# Nanobody mutations against a histidine kinase dimerisation/phosphoacceptor domain

The target is a signal transduction histidine kinase dimerisation/phosphoacceptor domain-containing protein from an Acidobacteriota bacterium.

Target sequence: MGTRDSSGGVNGGCSADFGEILRHEVNNPLTGILGNAEMLLAKRDYLPASAIERLETIAHLAVRLRETVRRLSSALELRLAG

Starting nanobody: QVQLVESGGGLVQAGGSLRLSCAASRRDENTASMAWFRQAPGKEREFVAKIFLPLGSATYGDSVKGRFTISRDKGKNTVYLQMDSLKPEDTAVYYCAAIEPVYGGGSYERYTYWGQGTQVTVSS

The two are predicted to dock like this:
Amino acid sequence: MGTRDSSGGVNGGCSADFGEILRHEVNNPLTGILGNAEMLLAKRDYLPASAIERLETIAHLAVRLRETVRRLSSALELRLAG
Amino acid sequence: QVQLVESGGGLVQAGGSLRLSCAASRRDENTASMAWFRQAPGKEREFVAKIFLPLGSATYGDSVKGRFTISRDKGKNTVYLQMDSLKPEDTAVYYCAAIEPVYGGGSYERYTYWGQGTQVTVSS
């Protein structure tokens, strides 16, 4: 009888964990970046127009990067599953 | 590139309401904001409303505050302008715009993509 299953832990999450770890490691700083930009933009009446434009750019880039990481993580998981 | 198609314009009596729609050909991650502008004959194009897509926050021109509401659907492909308490001075061609910032430029250049416009006529 083959003994591939010294334990269920070998299967349980090793390949799935990589995508989740990658997303968590990137999303933590992105959430901070987006949150700080949002806090400043909540007080836009006290900011010059150029500061508002830079903060909106920062927020837009953070959201785009989060979406990019999600797409790349999903594409990697599909390749590993196959 | 993104193509924008406005709809929902028409003739309405003063005090009435209309809802404009702007459908984008696809979801575009490069678009930071969607906006409405309007232009009456012989006048310069006027800002009406903007929605900043990452945060969902809206800003409005002074002449429409409290009467118009910009919103978007869940998919972010369609933006709406709800126009209430319409006045004859709201008569104009309404244009949808998608605003794509150019990153890294020294003077913050932007690409603006325009729809074809939809006529709104408010009779007294």

Structures and binding effects alike are computed here, not measured.

## Thr31 to tryptophan, Phe52 to histidine, Leu55 to lysine, Tyr103 to leucine

The first mutant puts tryptophan in place of Thr31 (CDR1), histidine in place of Phe52 and lysine in place of Leu55 (both CDR2), and leucine in place of Tyr103 (CDR3), numbering each chain sequentially. It ranks worse than the starting design, which stays the current lead. Neither version has a reliably predicted placement on the target, so no contact can be compared. Two of the mutations make CDR2 more polar, which may contribute, but the four effects cannot be separated.

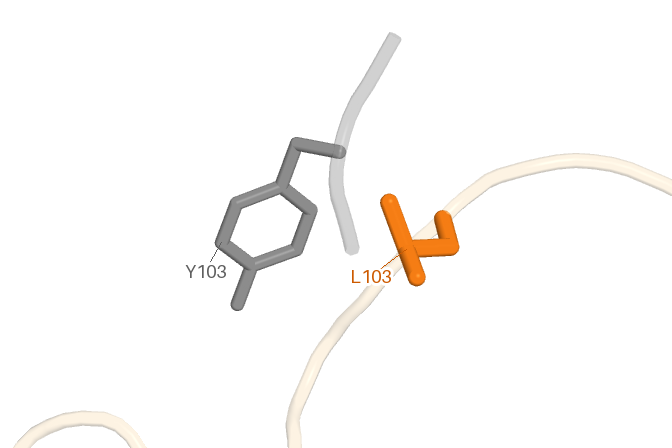
Close-up of leucine (orange) in place of Tyr103 (gray), the old binder laid onto the new pose; no target residue, which would be blue, is close enough to be drawn. Each close-up shows one of several predicted models, with close polar atoms joined by dashes; a bond that most other predictions lack is treated as absent in the text.

## Leu55 to arginine

This mutant carries one change, arginine in place of Leu55 in CDR2. Predicted affinity decreases, and the current lead is kept. The placement remains uncertain on both sides of the comparison. A likely reason is that a long, charged side chain is a poor substitute for a greasy one at this position.

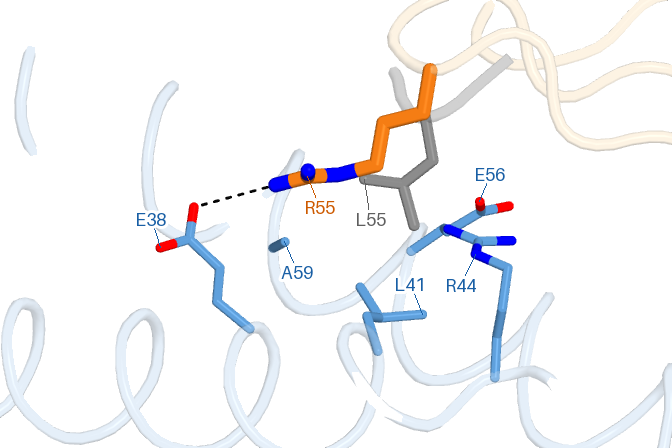
Close-up of arginine in place of Leu55, the old binder laid onto the new pose, with the target's Glu38, Leu41, Arg44, Glu56 and Ala59.

## Tyr103 to leucine

Here leucine in place of Tyr103, in CDR3, is tested alone. It is predicted to be harmless: the mutant ranks level with the current lead, which is retained. With no dependable contacts for either side chain, the structures do not explain the tie. It does suggest that the tyrosine's ring and hydroxyl are not essential in this background.

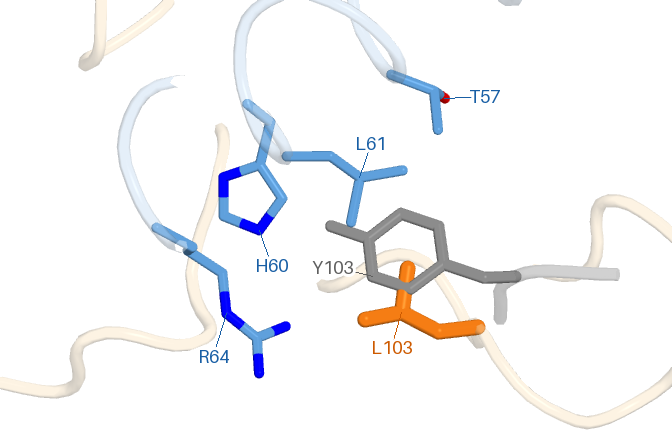
Close-up of leucine in place of Tyr103, with the target's Thr57, His60, Leu61 and Arg64.

## Leu55 to tryptophan

The next mutant has tryptophan in place of Leu55. Predicted affinity is essentially unchanged, so the current lead stands. Contacts again cannot be assigned with confidence. Tryptophan is much larger than leucine but also largely nonpolar, which may be why it is tolerated where arginine is not.

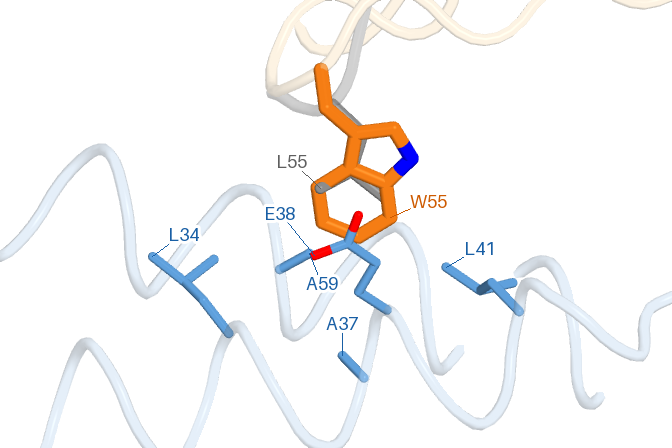
Close-up of tryptophan in place of Leu55, with the target's Leu34, Ala37, Glu38, Leu41 and Ala59.

## Phe52 to tyrosine, Leu55 to phenylalanine, Tyr103 to tryptophan, Tyr108 to methionine

Two CDR2 mutations, tyrosine in place of Phe52 and phenylalanine in place of Leu55, join two in CDR3, tryptophan in place of Tyr103 and methionine in place of Tyr108. Together they are predicted to impair binding, and none is carried forward. No reliable contacts exist before or after, so the loss cannot be assigned to any one of them.

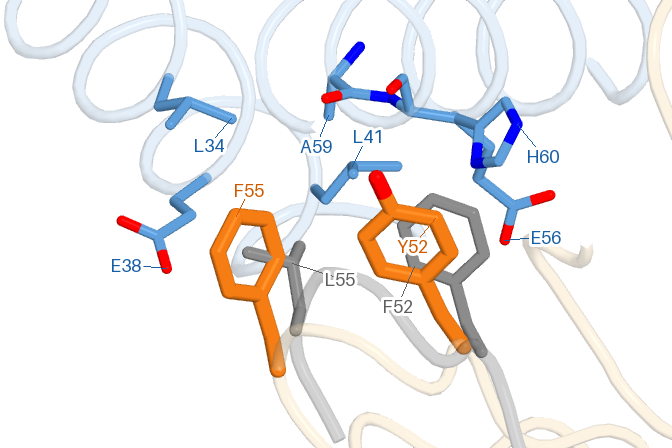
Close-up of tyrosine in place of Phe52 and phenylalanine in place of Leu55, with the target's Leu34, Glu38, Leu41, Glu56, Ala59 and His60.

## Leu55 to glutamate, Ser57 to aspartate, Pro101 to tyrosine, Tyr103 to leucine

This mutant has glutamate in place of Leu55 and aspartate in place of Ser57 in CDR2, with tyrosine in place of Pro101 and leucine in place of Tyr103 in CDR3. It ranks worse, leaving the current lead unchanged. Leucine at 103 is predicted to be harmless alone, so suspicion falls on the other three or on their combination. Two added negative charges may be part of the problem, though no confident contacts confirm it.

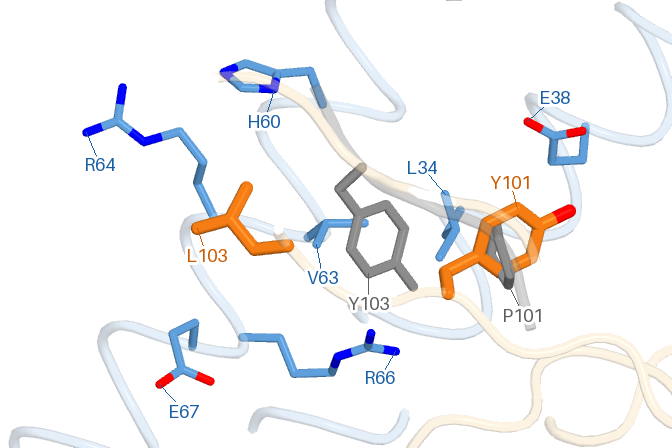
Close-up of tyrosine in place of Pro101 and leucine in place of Tyr103, the old binder laid onto the new pose, with the target's Leu34, Glu38, His60, Val63, Arg64, Arg66 and Glu67.

## Phe52 to lysine

Lysine in place of Phe52, in CDR2, is the only change here. The mutation is predicted to be harmful, and phenylalanine remains in the current lead. The side chain's surroundings are still not reliably modelled. Exchanging an aromatic ring for a charged, flexible chain probably costs nonpolar contact.

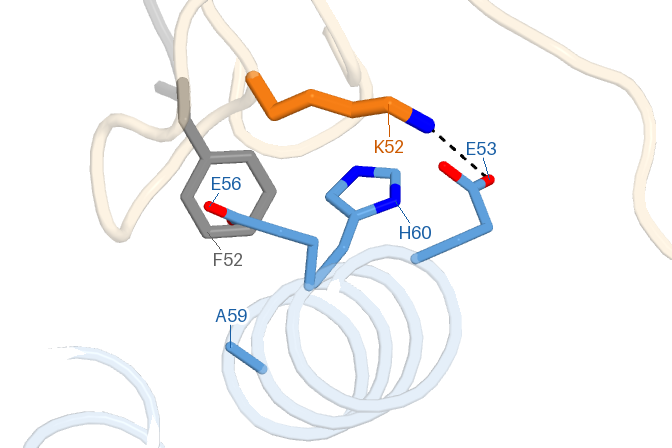
Close-up of lysine in place of Phe52, with the target's Glu53, Glu56, Ala59 and His60.

## Phe52 to arginine, Pro54 to serine, Leu55 to histidine, Tyr108 to glycine

Three mutations fall in CDR2: arginine in place of Phe52, serine in place of Pro54 and histidine in place of Leu55. The fourth, glycine in place of Tyr108, is in CDR3. Predicted affinity decreases, and the current lead is unaltered. All four remove nonpolar or aromatic bulk or add polarity, a plausible shared cause, but the individual costs are unknown.

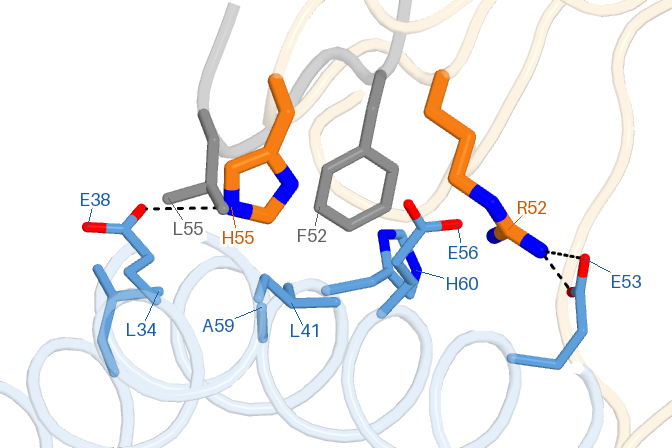
Close-up of arginine in place of Phe52 and histidine in place of Leu55, with the target's Leu34, Glu38, Leu41, Glu53, Glu56, Ala59 and His60.

## Leu55 to phenylalanine

Now phenylalanine in place of Leu55 is tried by itself. It ranks better and becomes the current lead. Leu55 had no dependable placement; Phe55 is modelled against the target's Leu34, Ala37, Glu38, Leu41 and Ala59. A nonpolar ring plausibly suits this mostly nonpolar patch. The same mutation ranked worse in company, so one or more of its partners there was presumably harmful.

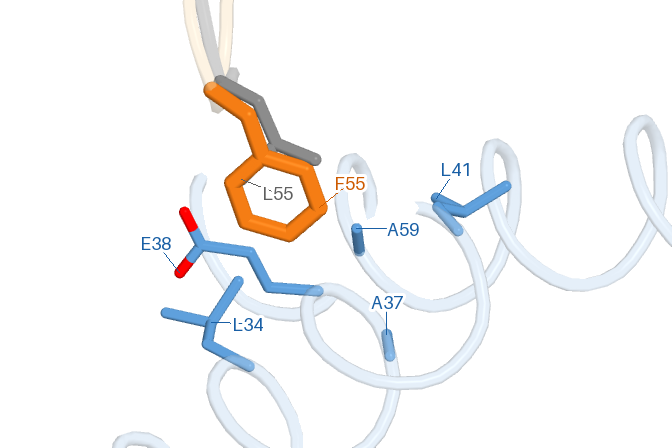
Close-up of phenylalanine in place of Leu55, with the target's Leu34, Ala37, Glu38, Leu41 and Ala59.

## Pro101 to isoleucine

This mutant places isoleucine in place of Pro101, in CDR3. The change is predicted to be helpful, and it joins Phe55 in the current lead. Pro101 rests against the target's His60; Ile101 touches both His60 and Thr57. In exchange, the binder's Tyr103 gives up its contacts with those two residues, including a hydrogen bond to His60. The bulkier aliphatic side chain may more than repay that loss.

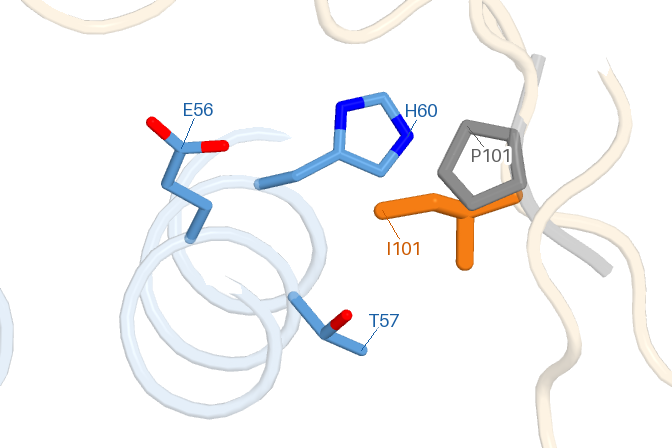
Close-up of isoleucine in place of Pro101, with the target's Glu56, Thr57 and His60.

## Asn30 to serine, Pro54 to glycine, Phe55 to tyrosine, Tyr108 to glutamine

Serine in place of Asn30 (CDR1), glycine in place of Pro54 and tyrosine in place of Phe55 (CDR2), and glutamine in place of Tyr108 (CDR3) arrive together. The mutant ranks far worse and is dropped. In the current lead, Asn30 hydrogen-bonds to the target's Arg64, Pro54 lies against His60 and Val63, Phe55 covers its nonpolar patch, and Tyr108 meets Leu61. None of these contacts is reliably retained. Loss of nonpolar surface is a likely contributor, but no single mutation can be blamed.

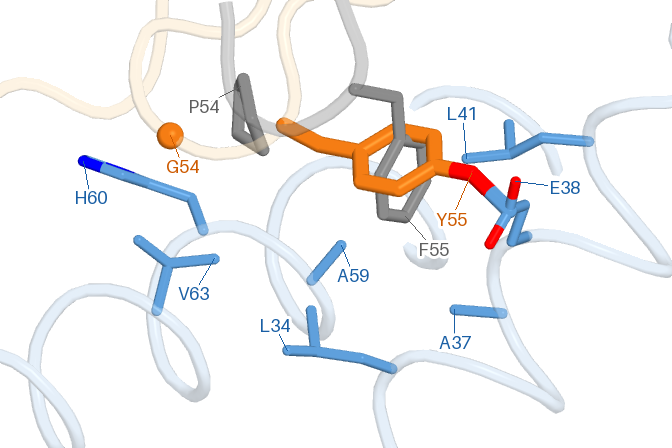
Close-up of glycine in place of Pro54 and tyrosine in place of Phe55, with the target's Leu34, Ala37, Glu38, Leu41, Ala59, His60 and Val63.

## Ala32 to isoleucine, Ser33 to arginine, Phe55 to glycine, Ile101 to valine

This mutant combines isoleucine in place of Ala32 and arginine in place of Ser33 in CDR1 with glycine in place of Phe55 in CDR2 and valine in place of Ile101 in CDR3. Predicted affinity falls sharply; the current lead is kept. Arg33 gains a salt bridge with the target's Glu56 and hydrogen bonds to Thr57 and the backbone of Glu53, although it also sits near the like-charged Arg54. Ile32 adds Thr57 to Ala32's contact with His60. Against this, Gly55 holds nothing steadily, Val101 moves from Thr57 and His60 to Leu61, and the whole nanobody shifts. The new polar contacts evidently do not offset the combined cost in the prediction.

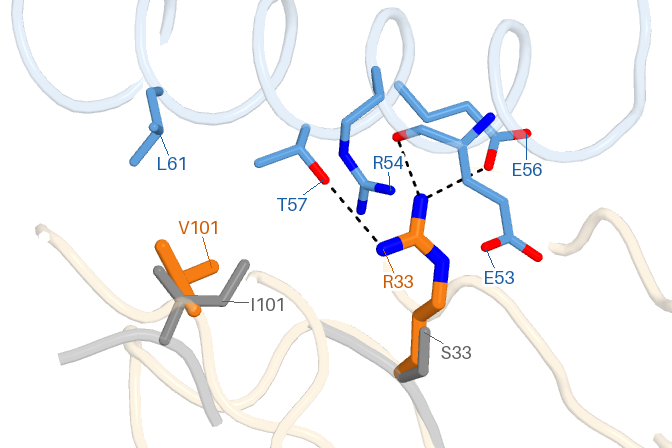
Close-up of arginine in place of Ser33 and valine in place of Ile101, the old binder laid onto the new pose, with the target's Glu53, Arg54, Glu56, Thr57 and Leu61.

## Thr31 to serine

Serine in place of Thr31, in CDR1, is a small change made alone. Even so, the mutant ranks worse, and threonine stays in the current lead. Either residue only grazes the target's His60. Elsewhere, the binder's Glu29 loses contact with Arg64 and Ile101 with His60, while Tyr103 gains Leu61. The direct contact does not explain the drop; those indirect losses may.

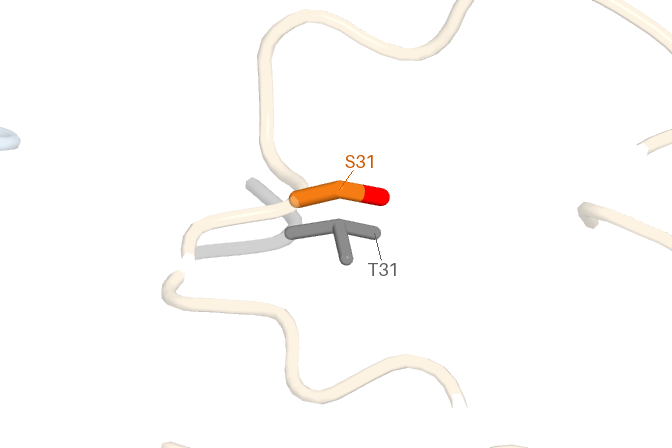
Close-up of serine in place of Thr31; no target residue is close enough to be drawn.

## Ser33 to arginine

Arginine in place of Ser33 returns as a single mutation in CDR1. It is predicted to impair binding severely, so the current lead keeps its serine. Ser33 makes only slight contact with the target's Glu56, and Arg33 has no reliable placement. Opposite charge alone would favor arginine near glutamate; its much greater size may be what this spot cannot absorb.

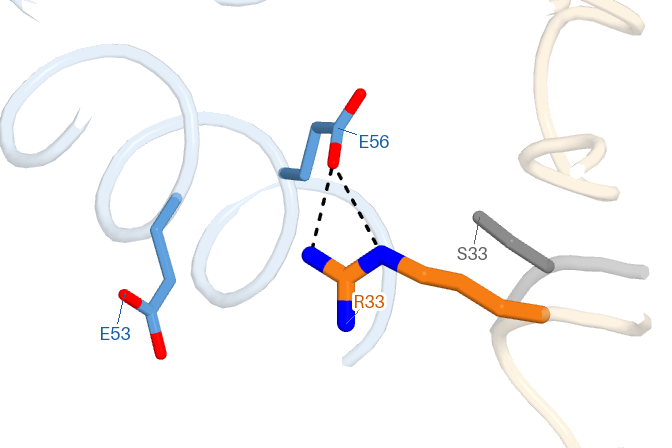
Close-up of arginine in place of Ser33, with the target's Glu53 and Glu56.

## Asn30 to arginine, Val102 to isoleucine, Gly104 to serine, Ser107 to asparagine

One CDR1 mutation, arginine in place of Asn30, accompanies three in CDR3: isoleucine in place of Val102, serine in place of Gly104 and asparagine in place of Ser107. This mutant ranks better, and all four mutations enter the current lead. Asn30's hydrogen bond to the target's Arg64 gives way to one from Arg30's backbone to His60. Positions 102 and 104 have no steady target contact before or after, and Asn107 just reaches Arg54. Phe55 also loses Ala37, and Ile101 loses Thr57. These contacts do not account for the gain, which belongs to the group.

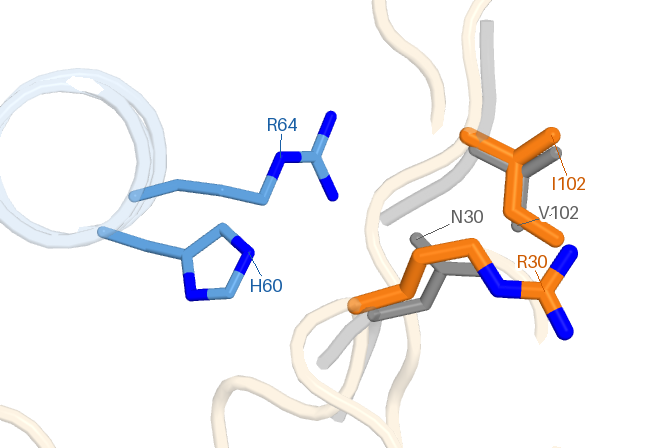
Close-up of arginine in place of Asn30 and isoleucine in place of Val102, with the target's His60 and Arg64.

## Phe52 to aspartate, Phe55 to threonine, Ile101 to valine, Asn107 to glycine

In CDR2, aspartate in place of Phe52 and threonine in place of Phe55 are combined with valine in place of Ile101 and glycine in place of Asn107 in CDR3. The mutant ranks far worse and is not carried forward. In the current lead, Phe52 lies on the target's Glu56 and Ala59, Phe55 on Leu34, Glu38, Leu41 and Ala59, and Ile101 on His60; none of the replacements is placed reliably. Removing both rings is a likely cost, and Asp52 would bring negative charge towards Glu56, but the shares remain unresolved.

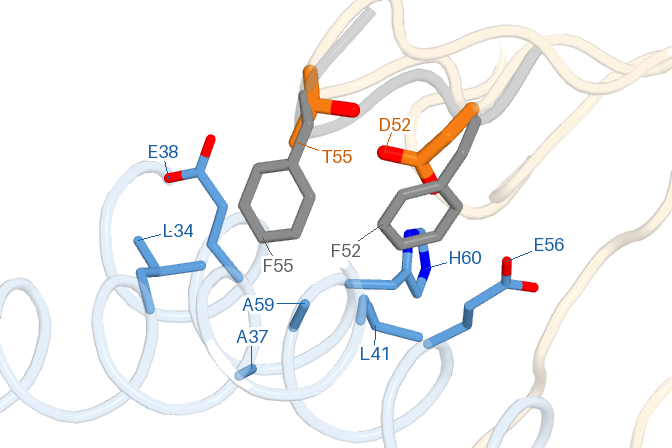
Close-up of aspartate in place of Phe52 and threonine in place of Phe55, the variant laid onto the earlier design's pose, with the target's Leu34, Ala37, Glu38, Leu41, Glu56, Ala59 and His60.

## Arg30 to valine, Phe55 to valine, Thr59 to glutamate, Glu109 to tyrosine

Valine in place of Arg30 (CDR1), valine in place of Phe55 and glutamate in place of Thr59 (CDR2), and tyrosine in place of Glu109 (CDR3) make up this mutant. Together they are predicted to be strongly harmful, and the current lead survives intact. Confidence in the old contacts disappears, including Phe55's patch and Thr59's contact with the target's Arg44. Valine is nonpolar but much smaller than phenylalanine, which may explain part of the loss. Glutamate's charge could suit Arg44, yet it does not rescue the group.

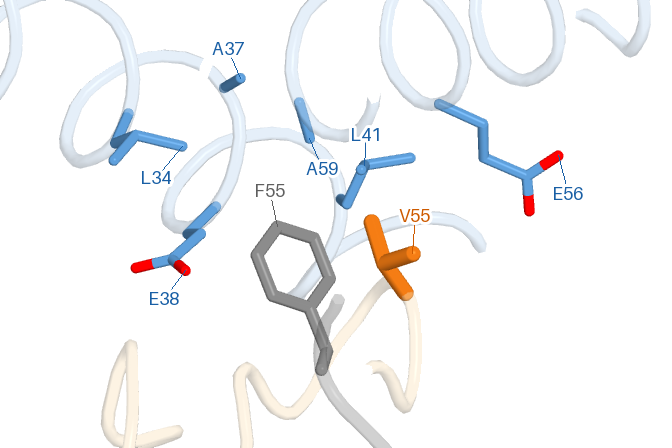
Close-up of valine in place of Phe55, with the target's Leu34, Ala37, Glu38, Leu41, Glu56 and Ala59.

## Pro54 to alanine

The last mutant has alanine in place of Pro54, in CDR2. Predicted affinity decreases greatly, and proline is retained. Pro54 rests against the target's His60 and Val63, whereas Ala54 has no dependable placement. Alanine's smaller nonpolar surface is a plausible reason for the loss.

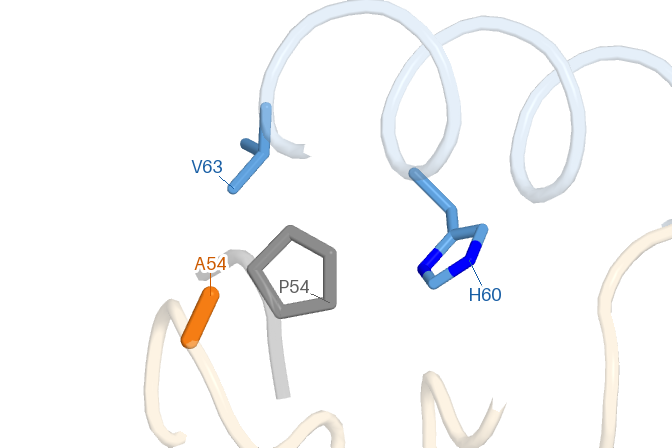
Close-up of alanine in place of Pro54, the variant laid onto the earlier design's pose, with the target's His60 and Val63.

## The final design

The best design overall is the lead from the arginine-30 group. It combines Arg30, Phe55, Ile101, Ile102, Ser104 and Asn107, and ranks far better than the starting nanobody. Its predicted interface is only moderately certain.

Final nanobody: QVQLVESGGGLVQAGGSLRLSCAASRRDERTASMAWFRQAPGKEREFVAKIFLPFGSATYGDSVKGRFTISRDKGKNTVYLQMDSLKPEDTAVYYCAAIEIIYSGGNYERYTYWGQGTQVTVSS

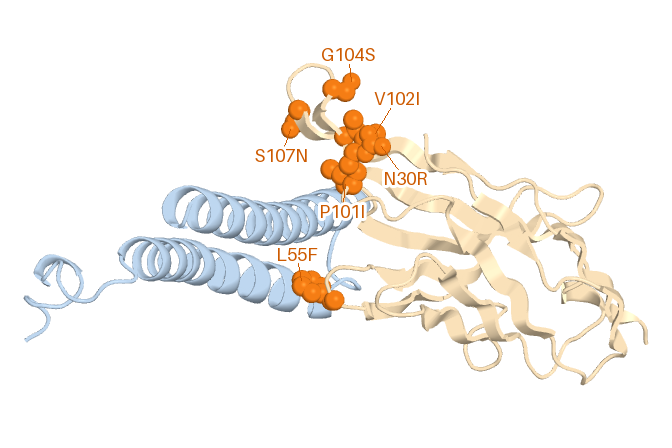
The whole final complex, with the target in pale blue, the binder in pale orange and the side chains that differ from the start as orange spheres.

## What this target wants from a binder

The predictions favor a nonpolar CDR2 centred on Phe55, set against the target's Leu34, Leu41 and Ala59. Phenylalanine is the best residue tried there; leucine and tryptophan rank level with each other, and arginine alone ranks worse. Smaller or more polar choices appear only in losing groups, so their own costs are less certain. Phe52, beside Glu56 and Ala59, should stay aromatic and uncharged: lysine alone is harmful, and no grouped replacement helps. Pro54 is best left alone, since even alanine is predicted to cost a great deal.

In CDR3, position 101 favors isoleucine over proline beside His60, while valine is tested only in losing groups. Tyr108, against Leu61, has no successful replacement, though none is tested alone. In CDR1, Ser33 should stay small, because arginine is harmful despite nearby glutamates, and Thr31 is better than serine. Arg30 belongs to a helpful group, but its own contribution is unproven. Above all, the predictions advise against trading nonpolar CDR2 contacts for charge.